Antibody Fv design against a Haloarchaeobius lipoprotein

The binder covers a patch of beta strands on a lipoprotein from Haloarchaeobius, together with a neighbouring loop and short helix. The strands present hydrophobic side chains bordered by charged ones, many of them acidic.

Target sequence, possibly one domain of the protein: MERRQVLSAACGTLPLAGCLLGSDFAVEGAETTVTEHRCIDGAETEGSVRFDGRDAVVVTGDLLLHTRCDAVNVNVFTSNAERERGKAVVEVMPVRPRGTTTSCEHCDDQPVCTYETRVTFSDRVTGVDLLHGLPDGESTDVAVEHRE

Starting Fv: VH: DVQLQESGPSLVKPSQTLSLTCSVTGDSVTSFYWSWIRKFPGNRLEYMGYVSDDGSTYYNPSLKSRISITRDTSKNQYYLDLNSVTTEDTATYYCANGDLDYWGQGTLVTVSA VL: DIVLTQSPATLSVTPGNSVSLSCRASQSVNQFLHWYQQKSHESPRLLIKFASTRLSGIPSRFSGSGSGTDFTLSINSVETEDFGMYFCQQDQDSPTTFGGGTKLEIK

This is the structural model for those sequences.
């Protein structure tokens, strides 16, 4: 197995009986790079989606963090219905570092990072909803893209 | 900015074909999926099916061979045909986009002799 | 088909109070559960998608929670414009199905 293991993407139930047609559409991998950390007054969460060839997407954005030390976690979801249409949901969320960080540079304003994630699929991807987790635990929809 | 509007007859006789048109503005019918949904008396909603961006279709198995969803890209419209209707097909019919976040106003169709 | 059972069927509330509406799925729908509002003579309006993601322009008094089979729509400090029907909808499996609705009405 040459790719990194995708964090979370469990379809927690059996597929709907009798309606799965044709292609096996599954997440094969996701790779995230954090390109910038900032501390910004009045920061807003933003995102965009770009299709990258037949079977990949690149999502980019500004993610609001709890602290400057937060990690970025990516979950990719499909449903049986969404897999039939080649559609996925990509959720990007801040995660507090697990117990290993003793200090974190202070931010008087809103800590934010800029990230880029490339998600690869086993077949043609036709649509993506991009969601961002917020520090308060809620989520928001930051982009929806489709192609033929 | 996407708008959908249903049109067609409000009364159809049993055994006939119910035919409806959805006119779309602010987006193209070749973009993603376009759906039909109906709401029966008593507030039960039923997803009927869609036509996709490449012209392929999905139909709810409950409607089987009675349903047809087609499109006309030159008019930016898509259509519902429901064959062999009975009084049980009396409902308000909605068109909606694939994500079901833009809906038409709905049109009541009564099936009655 | 996945059956969505909404309760209560009718919920009477005085404006300013908070309410919770329940949707229970016959099998897991993971996060693929969405909430709609439908007022009299209007089309359904999507409020919450993927269990807890509020759409742009939806007031913050609306929130969703849950995953799997048990879901809740909460409305804090109900306002007079909130009265109407509320439906849940799943698209984990085909066909997409809707709940039977909860009517929110003034007490």
């Amino acid at each position: 197995m040459e790719r990194r293991q995708v964090l979370s993407a469990a379809c927690g139930t059996l597929p709907l009986a009798g309606c799965l047609l044709g292609s096996d559409f599954a997440v094969e991998g996701a790779e995230t790079t954090v390109t910038e950390h900032r501390c910004i007054d009045g920061a807003e969460t933003e995102g965009s989606v770009r299709f990258d060839g037949r079977d990949a997407v690149v999502v980019t954005g500004d993610l609001l963090l709890h602290t400057r030390c937060d990690a970025v976690n990516v979950n990719v979801f499909t449903s049986n219905a969404e897999r039939e249409r080649g559609k996925a949901v990509v959720e990007v969320m801040p995660v507090r570092p697990r117990g290993t960080t003793t200090s974190c540079e202070h931010c008087d304003d809103q800590p934010v990072c800029t990230y880029e994630t490339r998600v690869t699929f086993s077949d043609r991807v036709t649509g993506v909803d991009l969601l961002h987790g917020l520090p308060d635990g809620e989520s928001t929809d930051v982009a929806v893209e489709h192609r033929e | 900015d996407v708008q959908l509007q249903e049109s067609g007859p409000s009364l159809v006789k049993p055994s006939q074909t119910l035919s409806l048109t959805c006119s779309v503005t602010g987006d193209s019918v070749t973009s993603f999926y376009w759906s039909w949904i109906r709401k029966f008396p008593g507030n039960r909603l039923e997803y009927m099916g869609y036509v996709s961006d490449d012209g392929s279709t999905y139909y709810n198995p409950s409607l089987k061979s009675r349903i047809s969803i087609t499109r006309d890209t030159s008019k930016n419209q898509y259509y519902l045909d429901l064959n062999s209707v009975t009084t049980e097909d009396t409902a308000t019919y909605y068109c909606a986009n694939g994500d079901l976040d833009y809906w038409g106003q709905g049109t009541l169709v009564t099936v009655s002799a | 088909d996945i059956v969505l059972t909404q309760s209560p069927a009718t919920l009477s509330v005085t404006p300013g109070n908070s309410v919770s509406l329940s949707c229970r799925a016959s099998q897991s729908v993971n996060q693929f559960l969405h909430w709609y509002q439908q007022k009299s003579h209007e089309s359904p309006r999507l409020l919450i998608k993927f269990a807890s993601t509020r759409l742009s322009g939806i007031p913050s008094r609306f929130s969703g929670s849950g995953s799997g089979t048990d879901f809740t729509l909460s409305i804090n400090s109900v306002e007079t414009e909130d009265f109407g029907m509320y439906f849940c909808q799943q698209d984990q499996d085909s066909p997409t199905t809707f709940g039977g609705g909860t009517k929110l009405e003034i007490k």

All structures and outcomes here come from computational prediction, and none is measured. Numbering is sequential along each chain. Binder residues are marked VH or VL, and unmarked residues belong to the target. Each round mutates the parent, meaning the best design so far, and is compared with it.

1. VL threonine 53, which rests against Thr140 and Asp141, changes to leucine. The variant ranks far lower and is dropped. It has no reliable modelled placement on the target, so its contacts cannot be read. Leucine may be too bulky for a position so close to the strand.

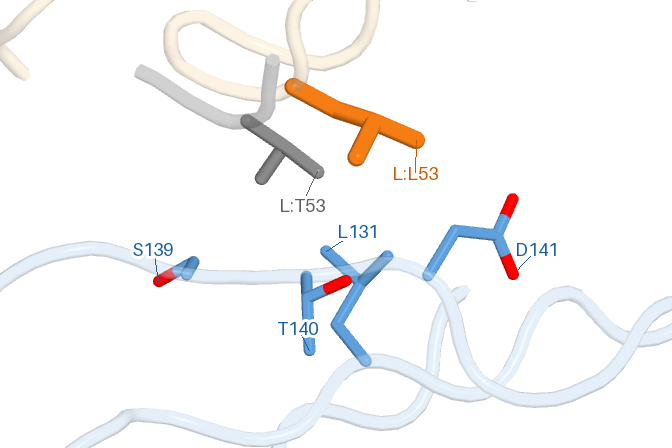
VL threonine 53 to leucine, with the old side chain gray, the new one orange, and target Leu131, Ser139, Thr140 and Asp141 blue. These views use one predicted model apiece and draw its polar contacts as dashes; only those that persist from model to model count as bonds in the text.

2. The mutation is VL aspartate 93 to histidine, replacing a hydrogen bond partner of Asn80. It scores below the parent, which stays. Histidine only grazes Ala81, and losing hold of Asn80 is the likely cost.

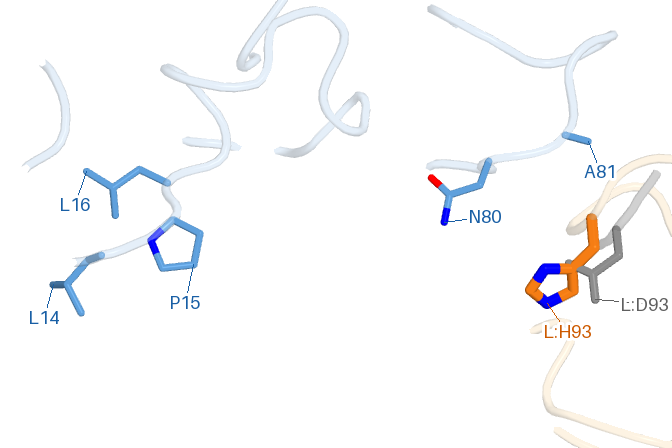
VL aspartate 93 to histidine, beside Asn80 and Ala81.

3. VL asparagine 30, which has no lasting contact with the target, changes to lysine. The two designs rank about level, so asparagine remains. Lysine hydrogen bonds to the backbone of Thr78, but that may barely repay the cost of holding a flexible side chain still.

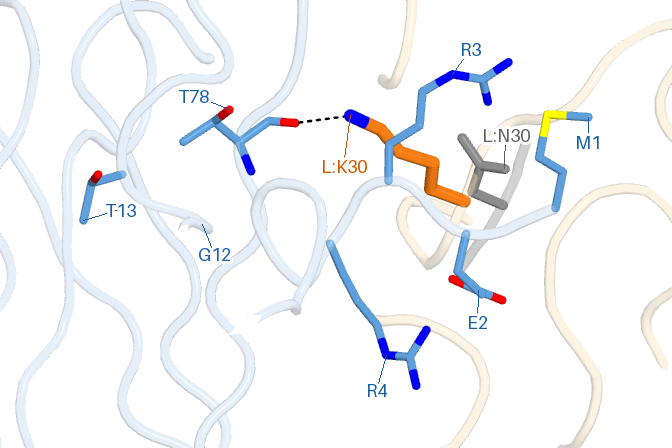
VL asparagine 30 to lysine, with Thr78 and the target's N-terminal residues.

4. This round pairs VH phenylalanine 32 to glutamine with VL aspartate 93 to asparagine. The phenylalanine lies against His146, and the aspartate bonds to Asn80. The variant is expected to be a weaker binder and is set aside. Asparagine keeps the Asn80 hydrogen bond, while glutamine finds no stable partner. The lost ring contact is a plausible cause, though the two effects cannot be separated.

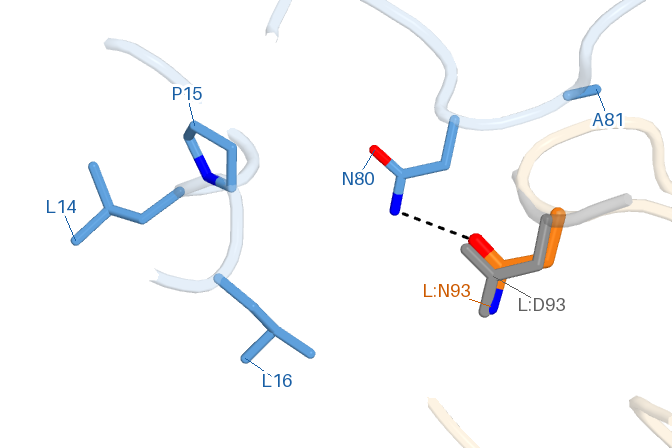
VL aspartate 93 to asparagine, near Asn80 and Ala81.

5. VL aspartate 93, hydrogen bonded to Asn80, changes to glutamate. This design ranks higher and becomes the parent. Glutamate keeps the bond and also packs against Asn80, while elsewhere VH Asp53 comes near the like-charged Glu148. The extra methylene may give a closer fit at the start of the helix, at least in this parent.

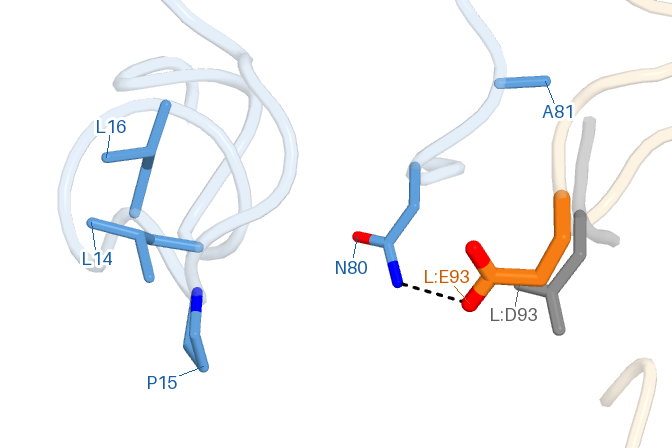
VL aspartate 93 to glutamate, with Asn80 and Ala81.

6. Two mutations come together: VH aspartate 54 to lysine and VL phenylalanine 32 to arginine. The aspartate sits near Glu148, and the phenylalanine contacts Phe77, Thr78, Ser79 and Val89. The pair scores far below the parent and is discarded. No dependable binding arrangement emerges. Putting a charge in place of a ring on a partly hydrophobic surface probably outweighs any relief of repulsion at Glu148, but neither mutation is tested alone.

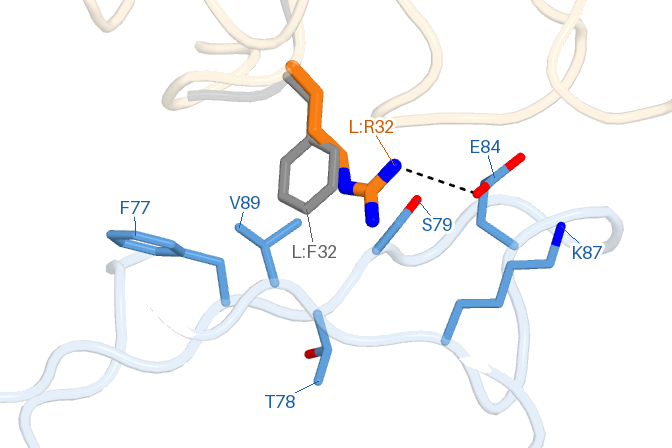
VL phenylalanine 32 to arginine, among Phe77, Thr78, Ser79 and Val89.

7. VL glutamine 31 to arginine is combined with VL serine 52 to aspartate. The glutamine leans on Phe77, and the serine brushes Ser139. The result ranks better, and both mutations carry forward. Arginine keeps the Phe77 contact and adds a salt bridge to Glu91, while aspartate brings a negative charge near that same glutamate. The attraction may outweigh the repulsion, although this round alone cannot assign credit.

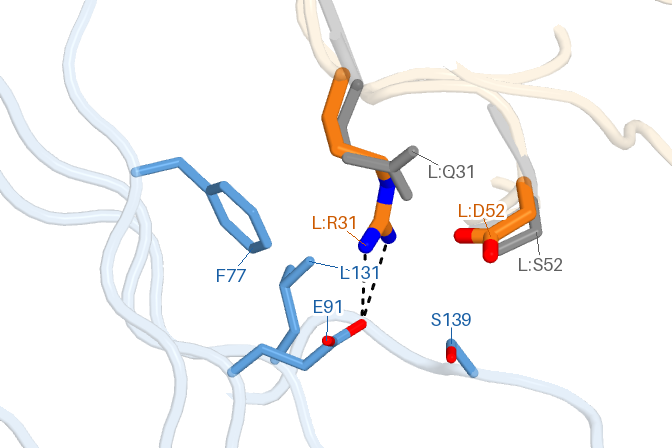
VL glutamine 31 to arginine and VL serine 52 to aspartate, with Phe77, Glu91, Leu131 and Ser139.

8. VH tyrosine 50, which lies against Arg83 in this parent, changes to aspartate. The ranking is about the same, and tyrosine stays. Aspartate keeps the contact and forms a salt bridge with Arg83, which also gains hydrogen bonds to VH Ser56. However, VH Tyr47, VH Gly98 and VH Leu100 all lose touch with that arginine, so the gains and losses appear to cancel.

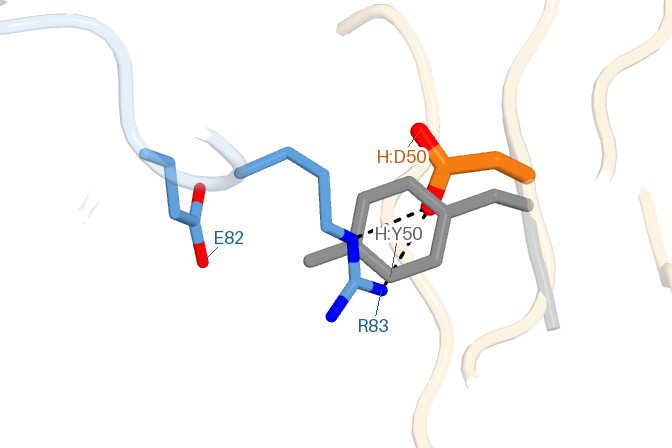
VH tyrosine 50 to aspartate, beside Glu82 and Arg83.

9. The mutation is VL glutamate 93 to tyrosine, where the glutamate both bonds to and packs against Asn80. It scores level with the parent and is not adopted. Tyrosine keeps only the packing, which suggests that a ring can stand in for the hydrogen bond. Elsewhere, VH tyrosines lose their contacts with Arg83, VH Tyr33 engages Glu82 and Arg85, and VH Thr30 bonds to Glu148, so other trades may contribute.

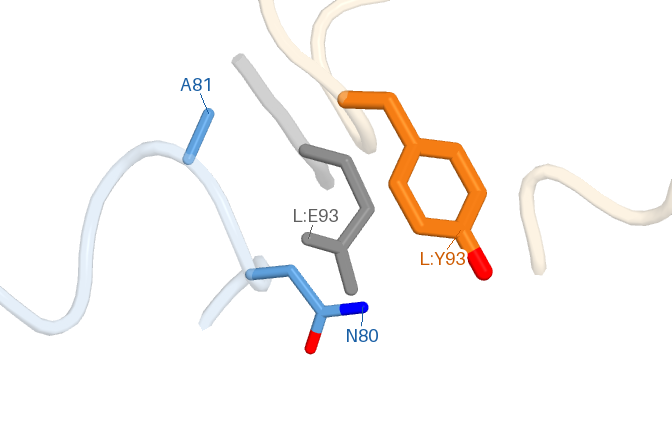
VL glutamate 93 to tyrosine, next to Asn80 and Ala81.

10. VL glutamine 92 changes to asparagine, at a position whose backbone hydrogen bonds to Ser79, Asn80 and Ala81. The variant ranks worse, leaving the parent in place. All of those bonds persist, so the contacts do not explain the drop.

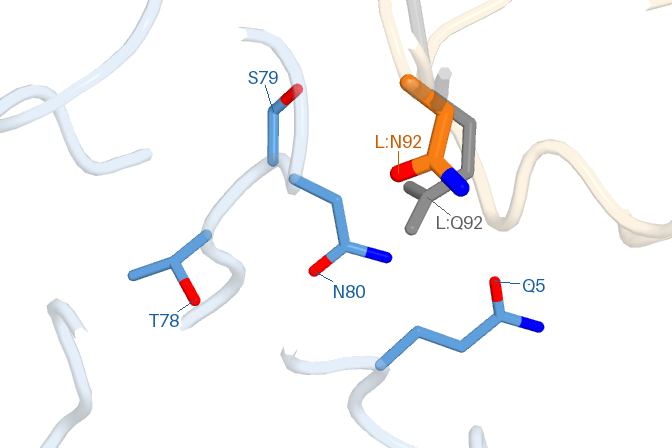
VL glutamine 92 to asparagine, with Thr78, Ser79 and Asn80.

11. VL lysine 49, a framework residue that forms salt bridges with Asp129 and Asp141, changes to glutamine. A much weaker binder is predicted, and lysine is retained. The Fv can no longer be placed on the target with confidence. Neutral glutamine cannot make salt bridges, and this acidic patch probably needs a positive partner when covered.

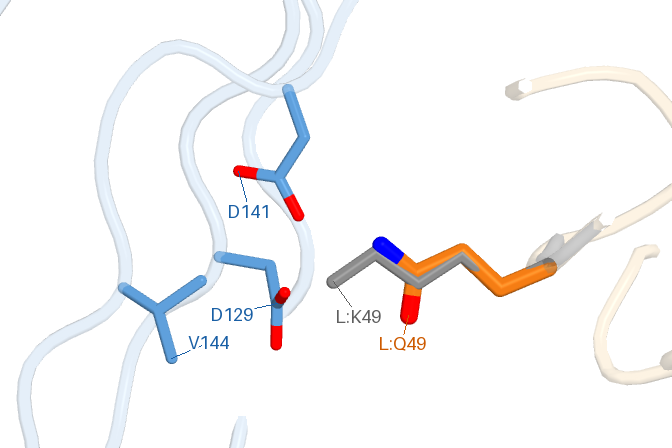
VL lysine 49 to glutamine, overlaid on the parent's pose, with Asp129, Asp141 and Val144.

12. This round takes VL aspartate 91 to tryptophan. The aspartate bonds through its backbone to Ser79, forms a salt bridge with Arg83, and lies against the like-charged Glu84. The variant ranks far worse and is dropped. Tryptophan keeps the Ser79 bond and meets Ala81, but the Fv shifts: VH Tyr33, VH Tyr47 and VH Tyr50 leave Arg83, and VH Tyr33 picks up Arg85. The large ring likely crowds the helix, and the lost salt bridge may add to the cost.

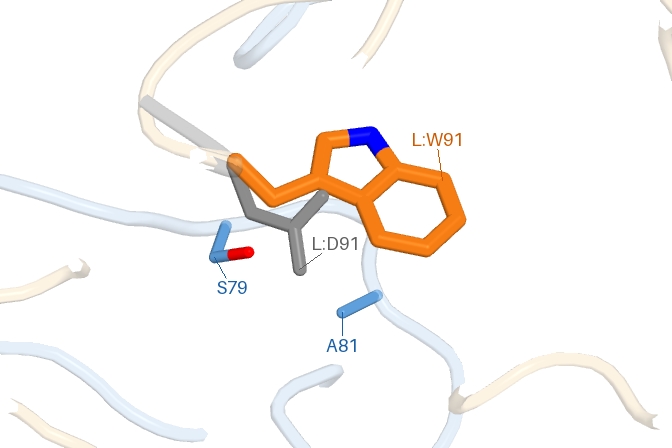
VL aspartate 91 to tryptophan, with the parent overlaid on the variant's pose, near Ser79 and Ala81.

13. VL aspartate 52, which sits near Glu91, changes back to serine. This design scores above the parent and replaces it. Serine lightly touches Glu138 and Ser139, and VL Thr53 gains a hydrogen bond to Ser139. Removing a negative charge from acidic surroundings is the likely benefit. The result also points to VL Arg31 as the source of the gain in round 7.

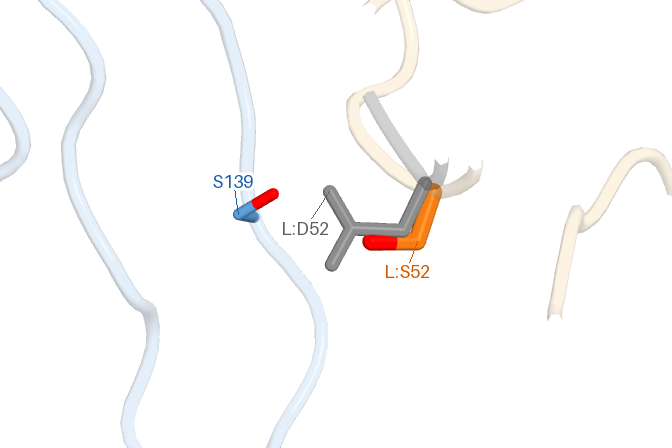
VL aspartate 52 to serine, beside Ser139.

14. VL glutamine 92 to asparagine is tried in the current parent, where the glutamine lies against Ser79 and pairs backbone to backbone with Asn80 and Ala81. Again it ranks lower, and glutamine stays. The backbone bonds survive, but the Ser79 packing is gone. Shorter reach may matter, although round 10 shows a drop without any such loss.

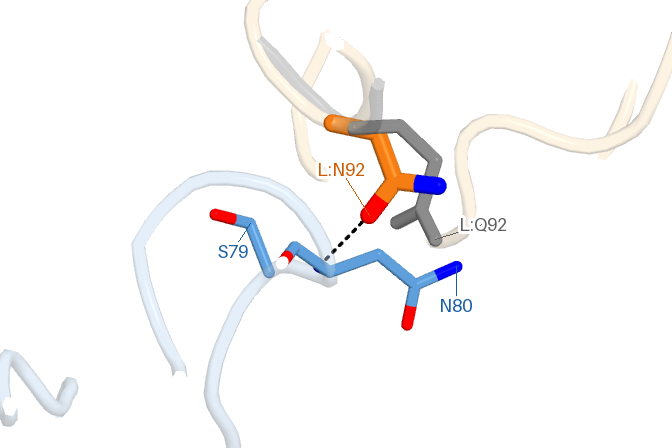
VL glutamine 92 to asparagine, near Ser79 and Asn80.

15. VL threonine 53, now bonded to Ser139 and resting against Thr140 and Asp141, changes to alanine. The variant is expected to be a stronger binder and becomes the parent. Alanine nestles against Leu131, Ser139 and Thr140 without the hydrogen bond, and VL Lys49 stops packing against Asp141. Taken with the leucine result, this suggests that a small side chain lets the loop settle more closely on the strands.

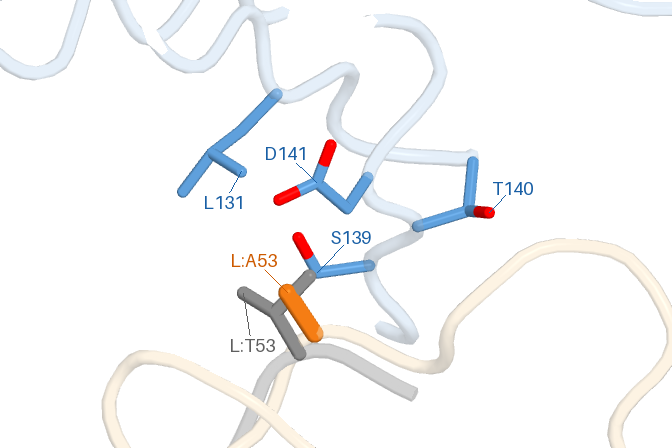
VL threonine 53 to alanine, with Leu131, Ser139, Thr140 and Asp141.

16. VL glutamate 93, still bonded to and packed against Asn80, changes back to aspartate. The variant ranks about even with the parent, so glutamate is kept. Aspartate holds the hydrogen bond and gives up the packing. The advantage of glutamate in round 5 therefore seems to depend on the rest of the interface.

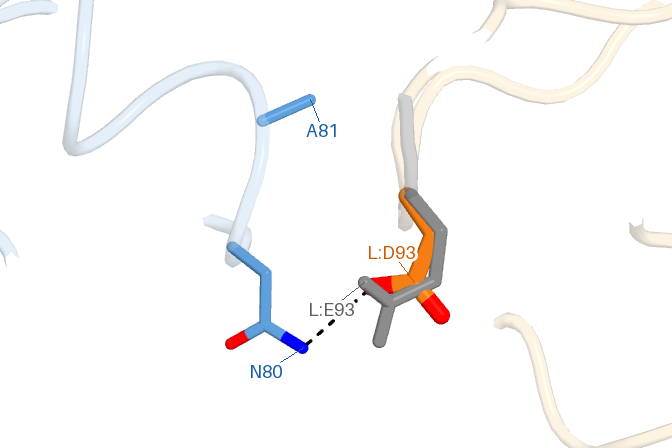
VL glutamate 93 to aspartate, beside Asn80 and Ala81.

The best design overall comes from round 15: VH: DVQLQESGPSLVKPSQTLSLTCSVTGDSVTSFYWSWIRKFPGNRLEYMGYVSDDGSTYYNPSLKSRISITRDTSKNQYYLDLNSVTTEDTATYYCANGDLDYWGQGTLVTVSA VL: DIVLTQSPATLSVTPGNSVSLSCRASQSVNRFLHWYQQKSHESPRLLIKFASARLSGIPSRFSGSGSGTDFTLSINSVETEDFGMYFCQQDQESPTTFGGGTKLEIK

It ranks far above the starting Fv, and its interface is predicted with confidence. It carries VL glutamine 31 to arginine, VL threonine 53 to alanine and VL aspartate 93 to glutamate, with VH unchanged.

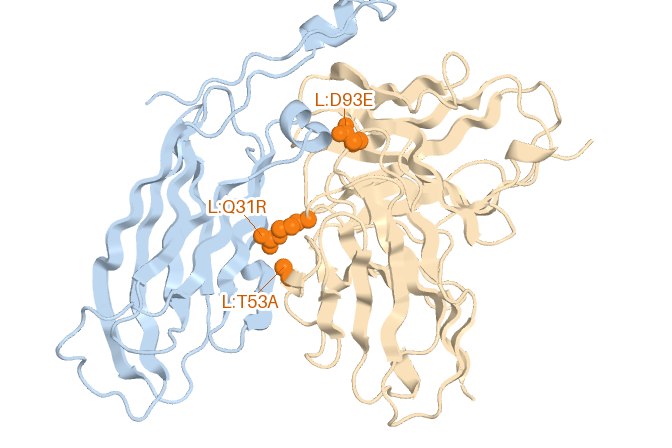
The whole final complex, with the target pale blue, the binder pale orange, and side chains that differ from the start as orange spheres.

On this target, the predictions favor an aromatic centre bordered by complementary charges. VL Phe32 and VL Phe50 cover the patch formed by Phe77, Val89 and Leu131. Around them, VL Lys49 pairs with Asp129, VL Arg31 with Glu91, and VL Arg54 with Glu138. VH Phe32 covers Lys87 and His146, VH Tyr33 and VH Tyr50 meet Arg85, VH Asp99 pairs with Lys87, and VH Asp53 with Arg124. Several of these positions are never mutated, so their roles rest on modelled contacts alone.

Among the tested positions, the predictions favor positive side chains at VL 49 and VL 31, a small one at VL 53, and neutral serine at VL 52. Along the target's loop and helix, they favor aspartate at VL 91, glutamine at VL 92, and a side chain at VL 93 that stays in touch with Asn80, as glutamate, aspartate and tyrosine do. They disfavor bulk at VL 53 or VL 91, an acid near Glu91, a shorter side chain at VL 92, and loss of the charge at VL 49. Replacing the ring at VH 32 or VL 32 also looks costly, though that evidence comes only from paired mutations.